Interviewer: The target is a DUF493 domain-containing protein from Bacteroidota.

Target sequence: MEPSQFRDLLNENNAWPSVYMFKFICPSDASTIAEVKGLFQGEISDLVMRDSSNGNYVSITIKTRVHDAGEVITYYEKASHIKGLMAL

Starting minibinder: MKYRVRLTVYDKDGTYLDTVTLDAEYDPKTGYFLAFIPVDDEDIDDFIIKAKAFPEDGEPVNPEAKVKLIIR

Structure prediction before any mutation:
Amino acid sequence: MEPSQFRDLLNENNAWPSVYMFKFICPSDASTIAEVKGLFQGEISDLVMRDSSNGNYVSITIKTRVHDAGEVITYYEKASHIKGLMAL
Amino acid sequence: MKYRVRLTVYDKDGTYLDTVTLDAEYDPKTGYFLAFIPVDDEDIDDFIIKAKAFPEDGEPVNPEAKVKLIIR
Repeated sequence: MEPSQFRDLLNENNAWPSVYMFKFICPSDASTIAEVKGLFQGEISDLVMRDSSNGNYVSITIKTRVHDAGEVITYYEKASHIKGLMAL
Repeated sequence: MKYRVRLTVYDKDGTYLDTVTLDAEYDPKTGYFLAFIPVDDEDIDDFIIKAKAFPEDGEPVNPEAKVKLIIR
């Protein structure tokens, strides 16, 4: 996990602890969706999924409580190992 | 003044996927609105992303405003 302008932006625009909204886009594939959900084991306050109009992709919105910018960055770092996943 | 960037994301076929709003900073030295996205560079090439900047409480400042997305 690297110090970055991203950490600074997170700190400038959020008060911690808070509920942070993660948004992912991935292929509409049950295994990939399960991997995304697994990153957040038991910590999800809200989960919304929406299929693309042609059904090839799914948008996944996850809200979870985080205690600092480092936790957000850690979730994104872990998500980066999931193939085909775009984290926003 | 705080700014936001609205991203509209499409796949390469032009299919709408999602819209997200990110916090942004205006860089007066370059004239860019800077928004950071935690996207792997390998995955971002599979998508078309349109970005518009706007003040936190208002309409987009300019449809063609300079927006720089900074990949983590």

Designer: All structures and binding changes here are computed predictions, not experimental observations.

Interviewer: What does the binder edit V9T do?

Designer: V9 rests against target I25 and M86. The variant is predicted to bind more weakly, so the start remains the working design. The model cannot place it reliably; a hydroxyl probably suits those greasy neighbours less than a methyl does.

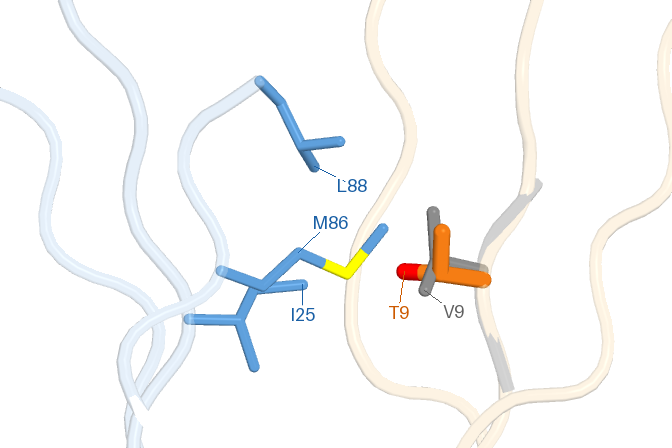
V9T laid onto the earlier pose near target I25, M86 and L88, with the old side chain gray, the new one orange and target residues blue. These views use one predicted model apiece and draw its polar contacts as dashes; a bond that most other predictions lack is treated as absent in the text.

Interviewer: And D23P?

Designer: D23 lies against target N13. Predicted affinity is higher, and this becomes the working design. Proline keeps N13 and adds target L9, plausibly because its nonpolar ring suits leucine better than a carboxylate does. Elsewhere, binder D11 and the L17 backbone gain hydrogen bonds to target N54 and R50, respectively, while some packing on target I25 and M86 is lost.

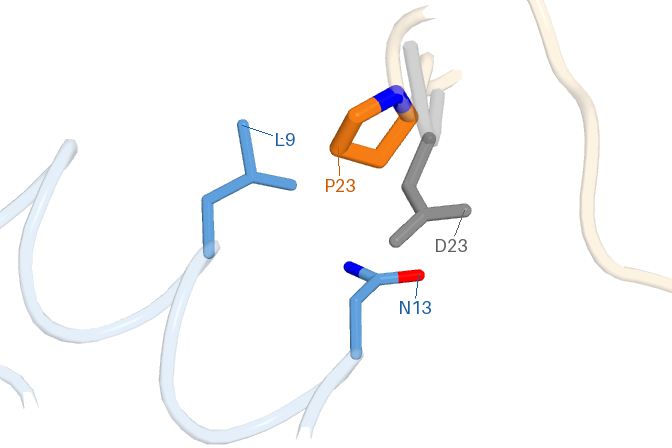
D23P beside target L9 and N13.

Interviewer: How about Y16E+I44W?

Designer: Loop residue Y16 grazes target R50 and S52, and helix residue I44 brushes target M86. The pair underperforms in silico and is dropped. Glutamate finds no lasting partner despite the nearby arginine, and tryptophan still only brushes M86. Such faint contacts don't explain the loss.

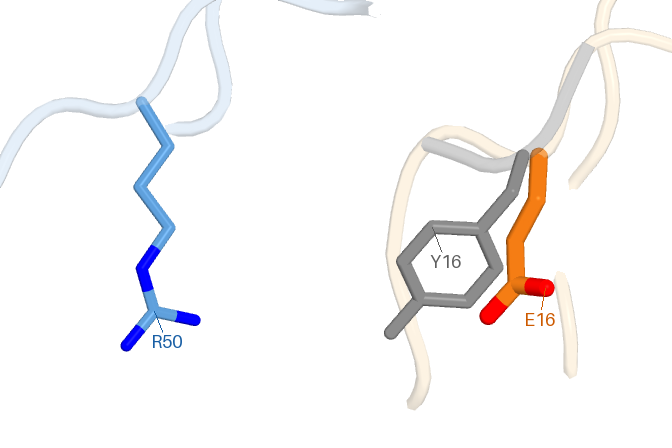
Y16E near target R50.

Interviewer: What happens with P23D+V39I?

Designer: P23 sits on target L9 and N13, and V39 on target M86. Predicted affinity falls, so proline and valine stay. The restored aspartate loses L9 and hardly reaches N13, while isoleucine still meets M86. Undoing the earlier gain could account for this, leaving V39I's own effect unknown.

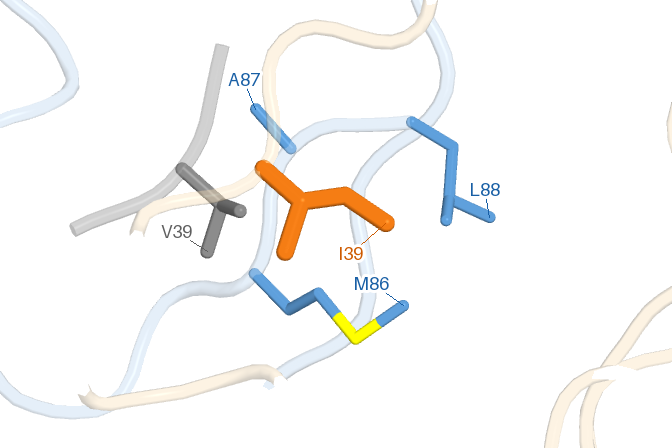
V39I beside target M86, A87 and L88.

Interviewer: What about D13E+Y16L+F47R?

Designer: D13 skims target N54, Y16 skims target R50 and S52, and F47 presses against target I25, Y57 and M86. This variant is predicted to bind far more weakly and is discarded. No trustworthy pose emerges. Putting a charge into that hydrophobic patch is the likeliest cause, though F47R isn't isolated.

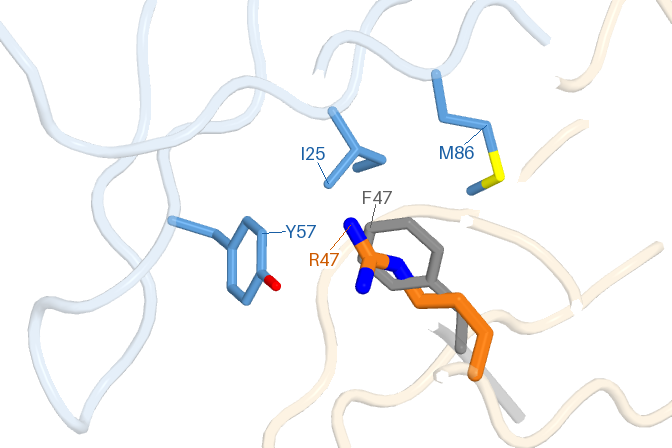
F47R laid onto the earlier pose near target I25, Y57 and M86.

Interviewer: Does D41P change anything?

Designer: D41, in the binder's helix, has no persistent target contact. Predicted affinity is essentially unchanged, and the edit isn't kept. Proline makes no lasting contact either, which fits a position outside the interface.

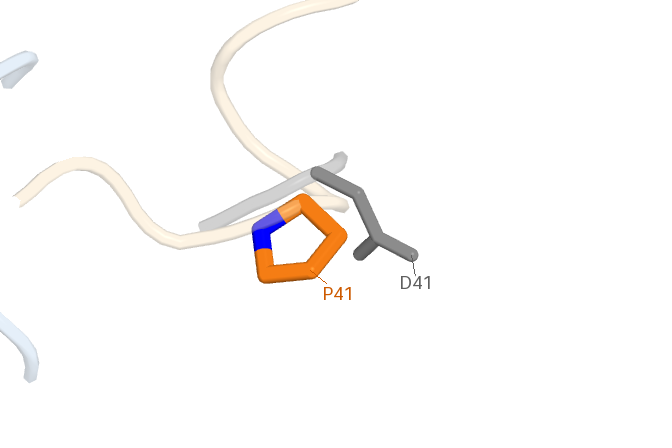
D41P, with no target residue close enough to be drawn.

Interviewer: And V39A+D41P?

Designer: V39 leans on target M86, while D41 stands clear. Together the edits outperform the working design in silico, and both are carried forward. Alanine only grazes target M86 and A87, and P41 stays clear. Binder D43 now meets M86, as binder V9 loses it. Since D41P alone makes no difference, V39A probably matters, alone or through the pairing. A smaller side chain may let the loop settle better.

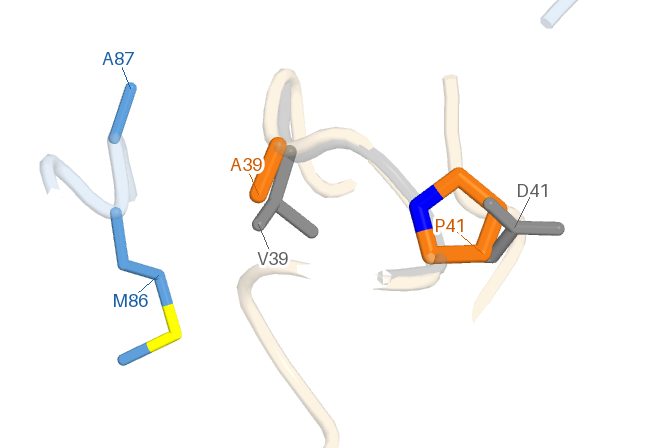
V39A+D41P near target M86 and A87.

Interviewer: How does F36L+F47V+I71K fare?

Designer: F36 covers target M1, Q5, F6 and L9, and F47 covers target I25, Y57 and M86. I71 shares a backbone hydrogen bond with target M1. Predicted affinity is much lower, so none is retained. The model finds no convincing arrangement. Shrinking both aromatic rings may strip packing from both patches, but the lysine could contribute too.

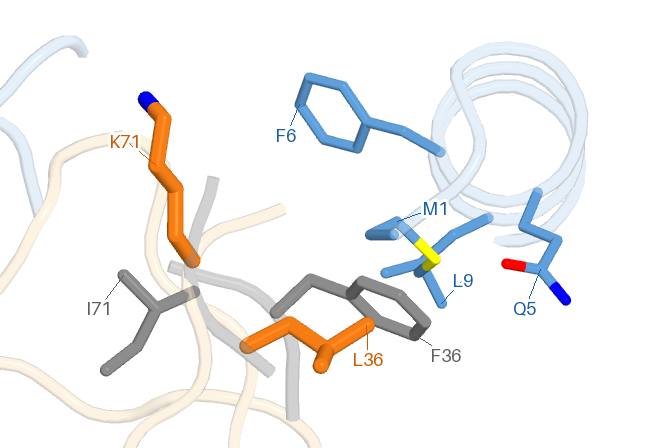
F36L+I71K with target M1, Q5, F6 and L9.

Interviewer: What does D40M do?

Designer: D40, in a loop, just reaches target S80. The variant performs about equally in silico, and aspartate stays. Methionine settles on target M86, and binder V9 regains that residue, but binder D43 loses it and F47 loses target I25. These gains and losses may cancel.

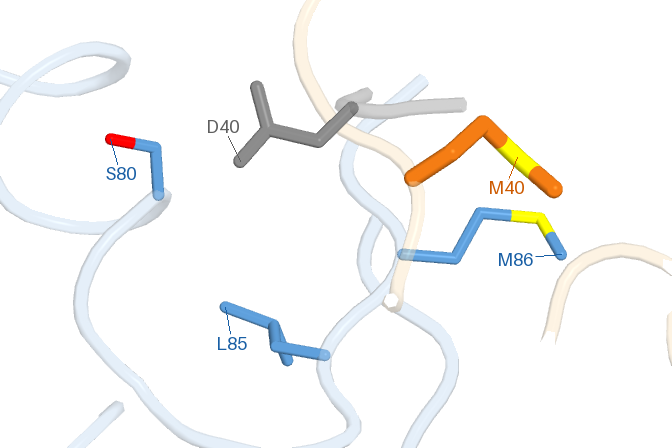
D40M near target S80, L85 and M86.

Interviewer: And R72N?

Designer: R72, at the binder's C-terminus, lies against target E77. Predicted binding holds steady, and the working design stands. Asparagine merely brushes target M1, suggesting that the E77 contact is worth little.

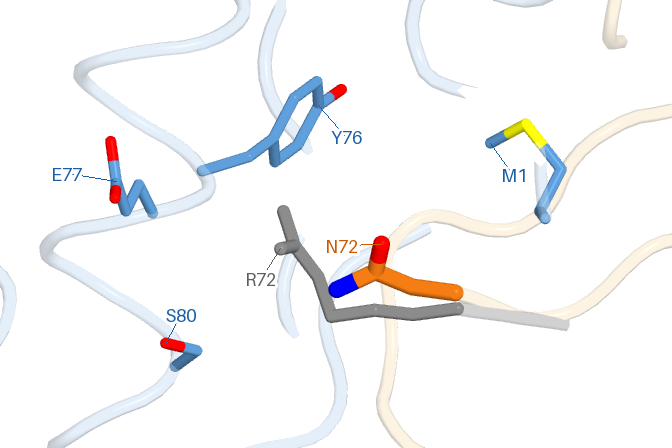
R72N with target M1, Y76, E77 and S80.

Interviewer: What comes of K2Y+D40Y?

Designer: K2 hydrogen-bonds to the backbone of target E12, and D40 grazes target S80. The pair is predicted to bind more weakly and is set aside. Y2 has no stable partner, and Y40 only skims target L85 and M86. Losing the lysine's bond may hurt, though packing also shifts elsewhere, with binder P38 leaving target A87.

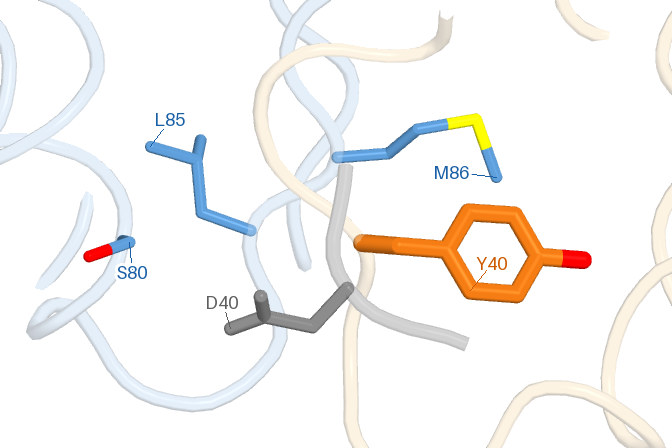
D40Y near target S80, L85 and M86.

Interviewer: How about M1E+P38G+I71V?

Designer: The binder's M1 has no regular partner. P38 rests on target Y76, A87 and L88, and I71 makes its backbone bond to the target's M1. This variant is predicted to bind more tightly and becomes the working design. E1 stays free and V71 only brushes target M1, but G38 forms a backbone-to-backbone hydrogen bond with A87. Binder R72 now meets target F6 and hydrogen-bonds to Y76, and binder E25 no longer sits close to the like-charged target E12. Glycine offers the backbone NH that proline lacks and may allow a closer approach, but no edit can be credited separately.

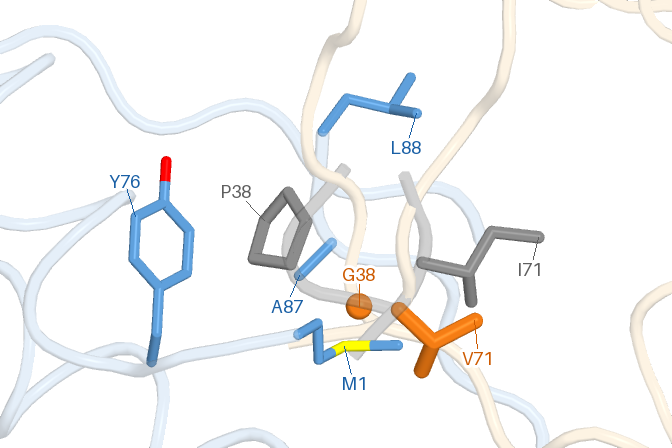
P38G+I71V with target M1, Y76, A87 and L88.

Interviewer: What about T15E+F36N?

Designer: T15 hydrogen-bonds to target N54, and F36 lies across target Q5, F6 and L9. Predicted affinity drops, and neither edit is adopted. Glutamate hydrogen-bonds to target S53 and still touches N54. Asparagine meets target M1 and F6 but gives up Q5 and L9, and binder R72 loses its bond to the target A87 backbone. A small polar amide is probably a poor substitute for the ring.

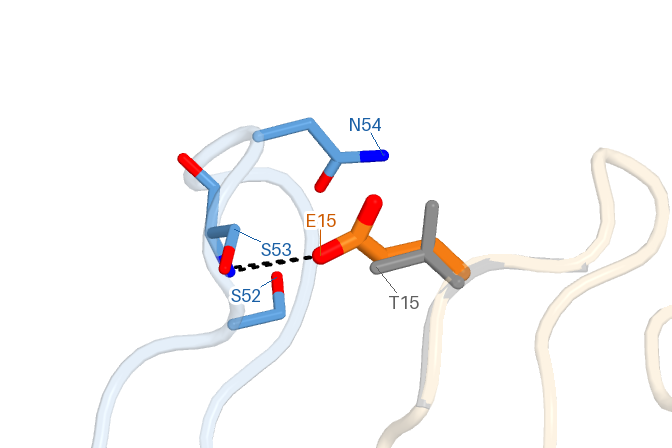
T15E beside target S52, S53 and N54.

Interviewer: And A35V+F36N+D46N?

Designer: A35 has no sustained target contact, F36 covers target Q5, F6 and L9, and D46 skims target Y57. The variant underperforms in silico, leaving the working design as it is. V35 and N46 add no contacts, while N36 again loses Q5 and L9, and R72 again loses its bond to target A87. Suspicion falls on the shared edit, F36N.

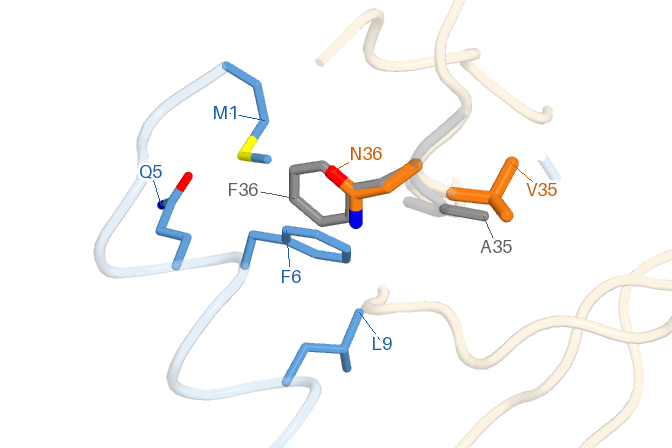
F36N+A35V near target M1, Q5, F6 and L9.

Interviewer: What does F36N+D40M give?

Designer: F36 has those same partners, and D40 now has no consistent one. It is predicted to bind much more weakly and isn't kept. N36 holds only target F6, M40 grazes target L85, and binder K2 loses its bond to target E12. D40M was neutral in an earlier design, so losing the ring again seems responsible, though the contacts don't clearly explain the larger drop.

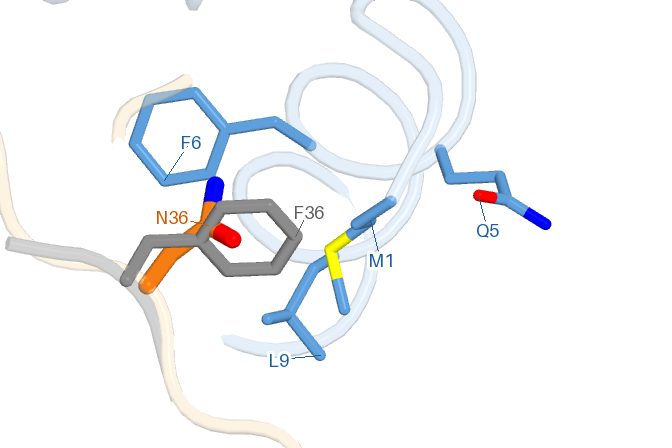
F36N with target M1, Q5, F6 and L9.

Interviewer: And T15E+R72Q?

Designer: T15 bonds to target N54. R72 lies on target F6 and Y76, hydrogen-bonding to Y76 and the A87 backbone. Predicted affinity is about level, so the working design stays. Glutamine keeps only F6, while glutamate bonds to the backbones of target S53 and N54. Binder D40 and D43 also gain bonds to the target backbone, and binder D11 loses one to N54. Gains may offset losses, and the apparent tolerance of T15E further implicates F36N in their earlier pairing.

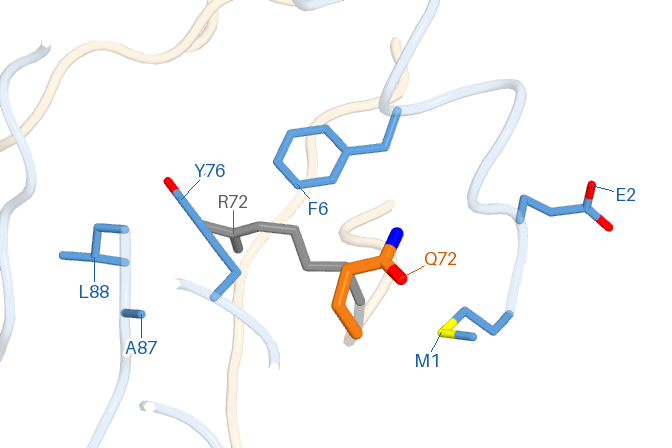
R72Q with target F6, Y76, A87 and L88.

Interviewer: Which design comes out best overall?

Designer: The one carrying M1E+D23P+P38G+V39A+D41P+I71V. It is predicted to bind far more tightly than the start, with a confidently modelled interface.

Final sequence: EKYRVRLTVYDKDGTYLDTVTLPAEYDPKTGYFLAFIGADPEDIDDFIIKAKAFPEDGEPVNPEAKVKLIVR

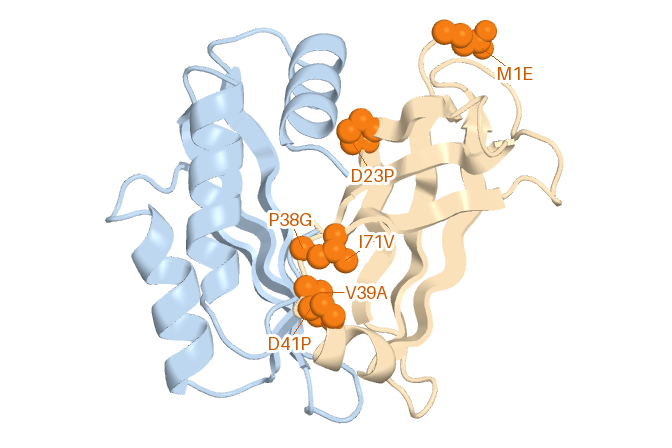
The final complex, with the target pale blue, the binder pale orange and side chains that differ from the start as orange spheres.

Interviewer: What does this target want from a binder?

Designer: The predictions favor hydrophobic cover for two patches. Binder V9, L17 and F47 sit on the patch formed by target I25, Y57 and M86. Binder F36 and P23 cover the helix bearing target F6 and L9. Phenylalanine looks preferable at 36 and 47, though neither is ever changed alone.

Polar contacts surround these patches. Binder D18 forms salt bridges with target K23 and R50, binder D11 and T15 bond to target N54, and binder K2 to the target E12 backbone, although these contacts aren't tested individually. Near target M86 and A87, the predictions favor small residues at binder 38 and 39, with a backbone free to hydrogen-bond. Binder 41 and 72 appear tolerant.

They argue against polar replacements at binder 9, 36 and 47 and against aspartate at 23, while extra bulk at 40 brings no predicted benefit.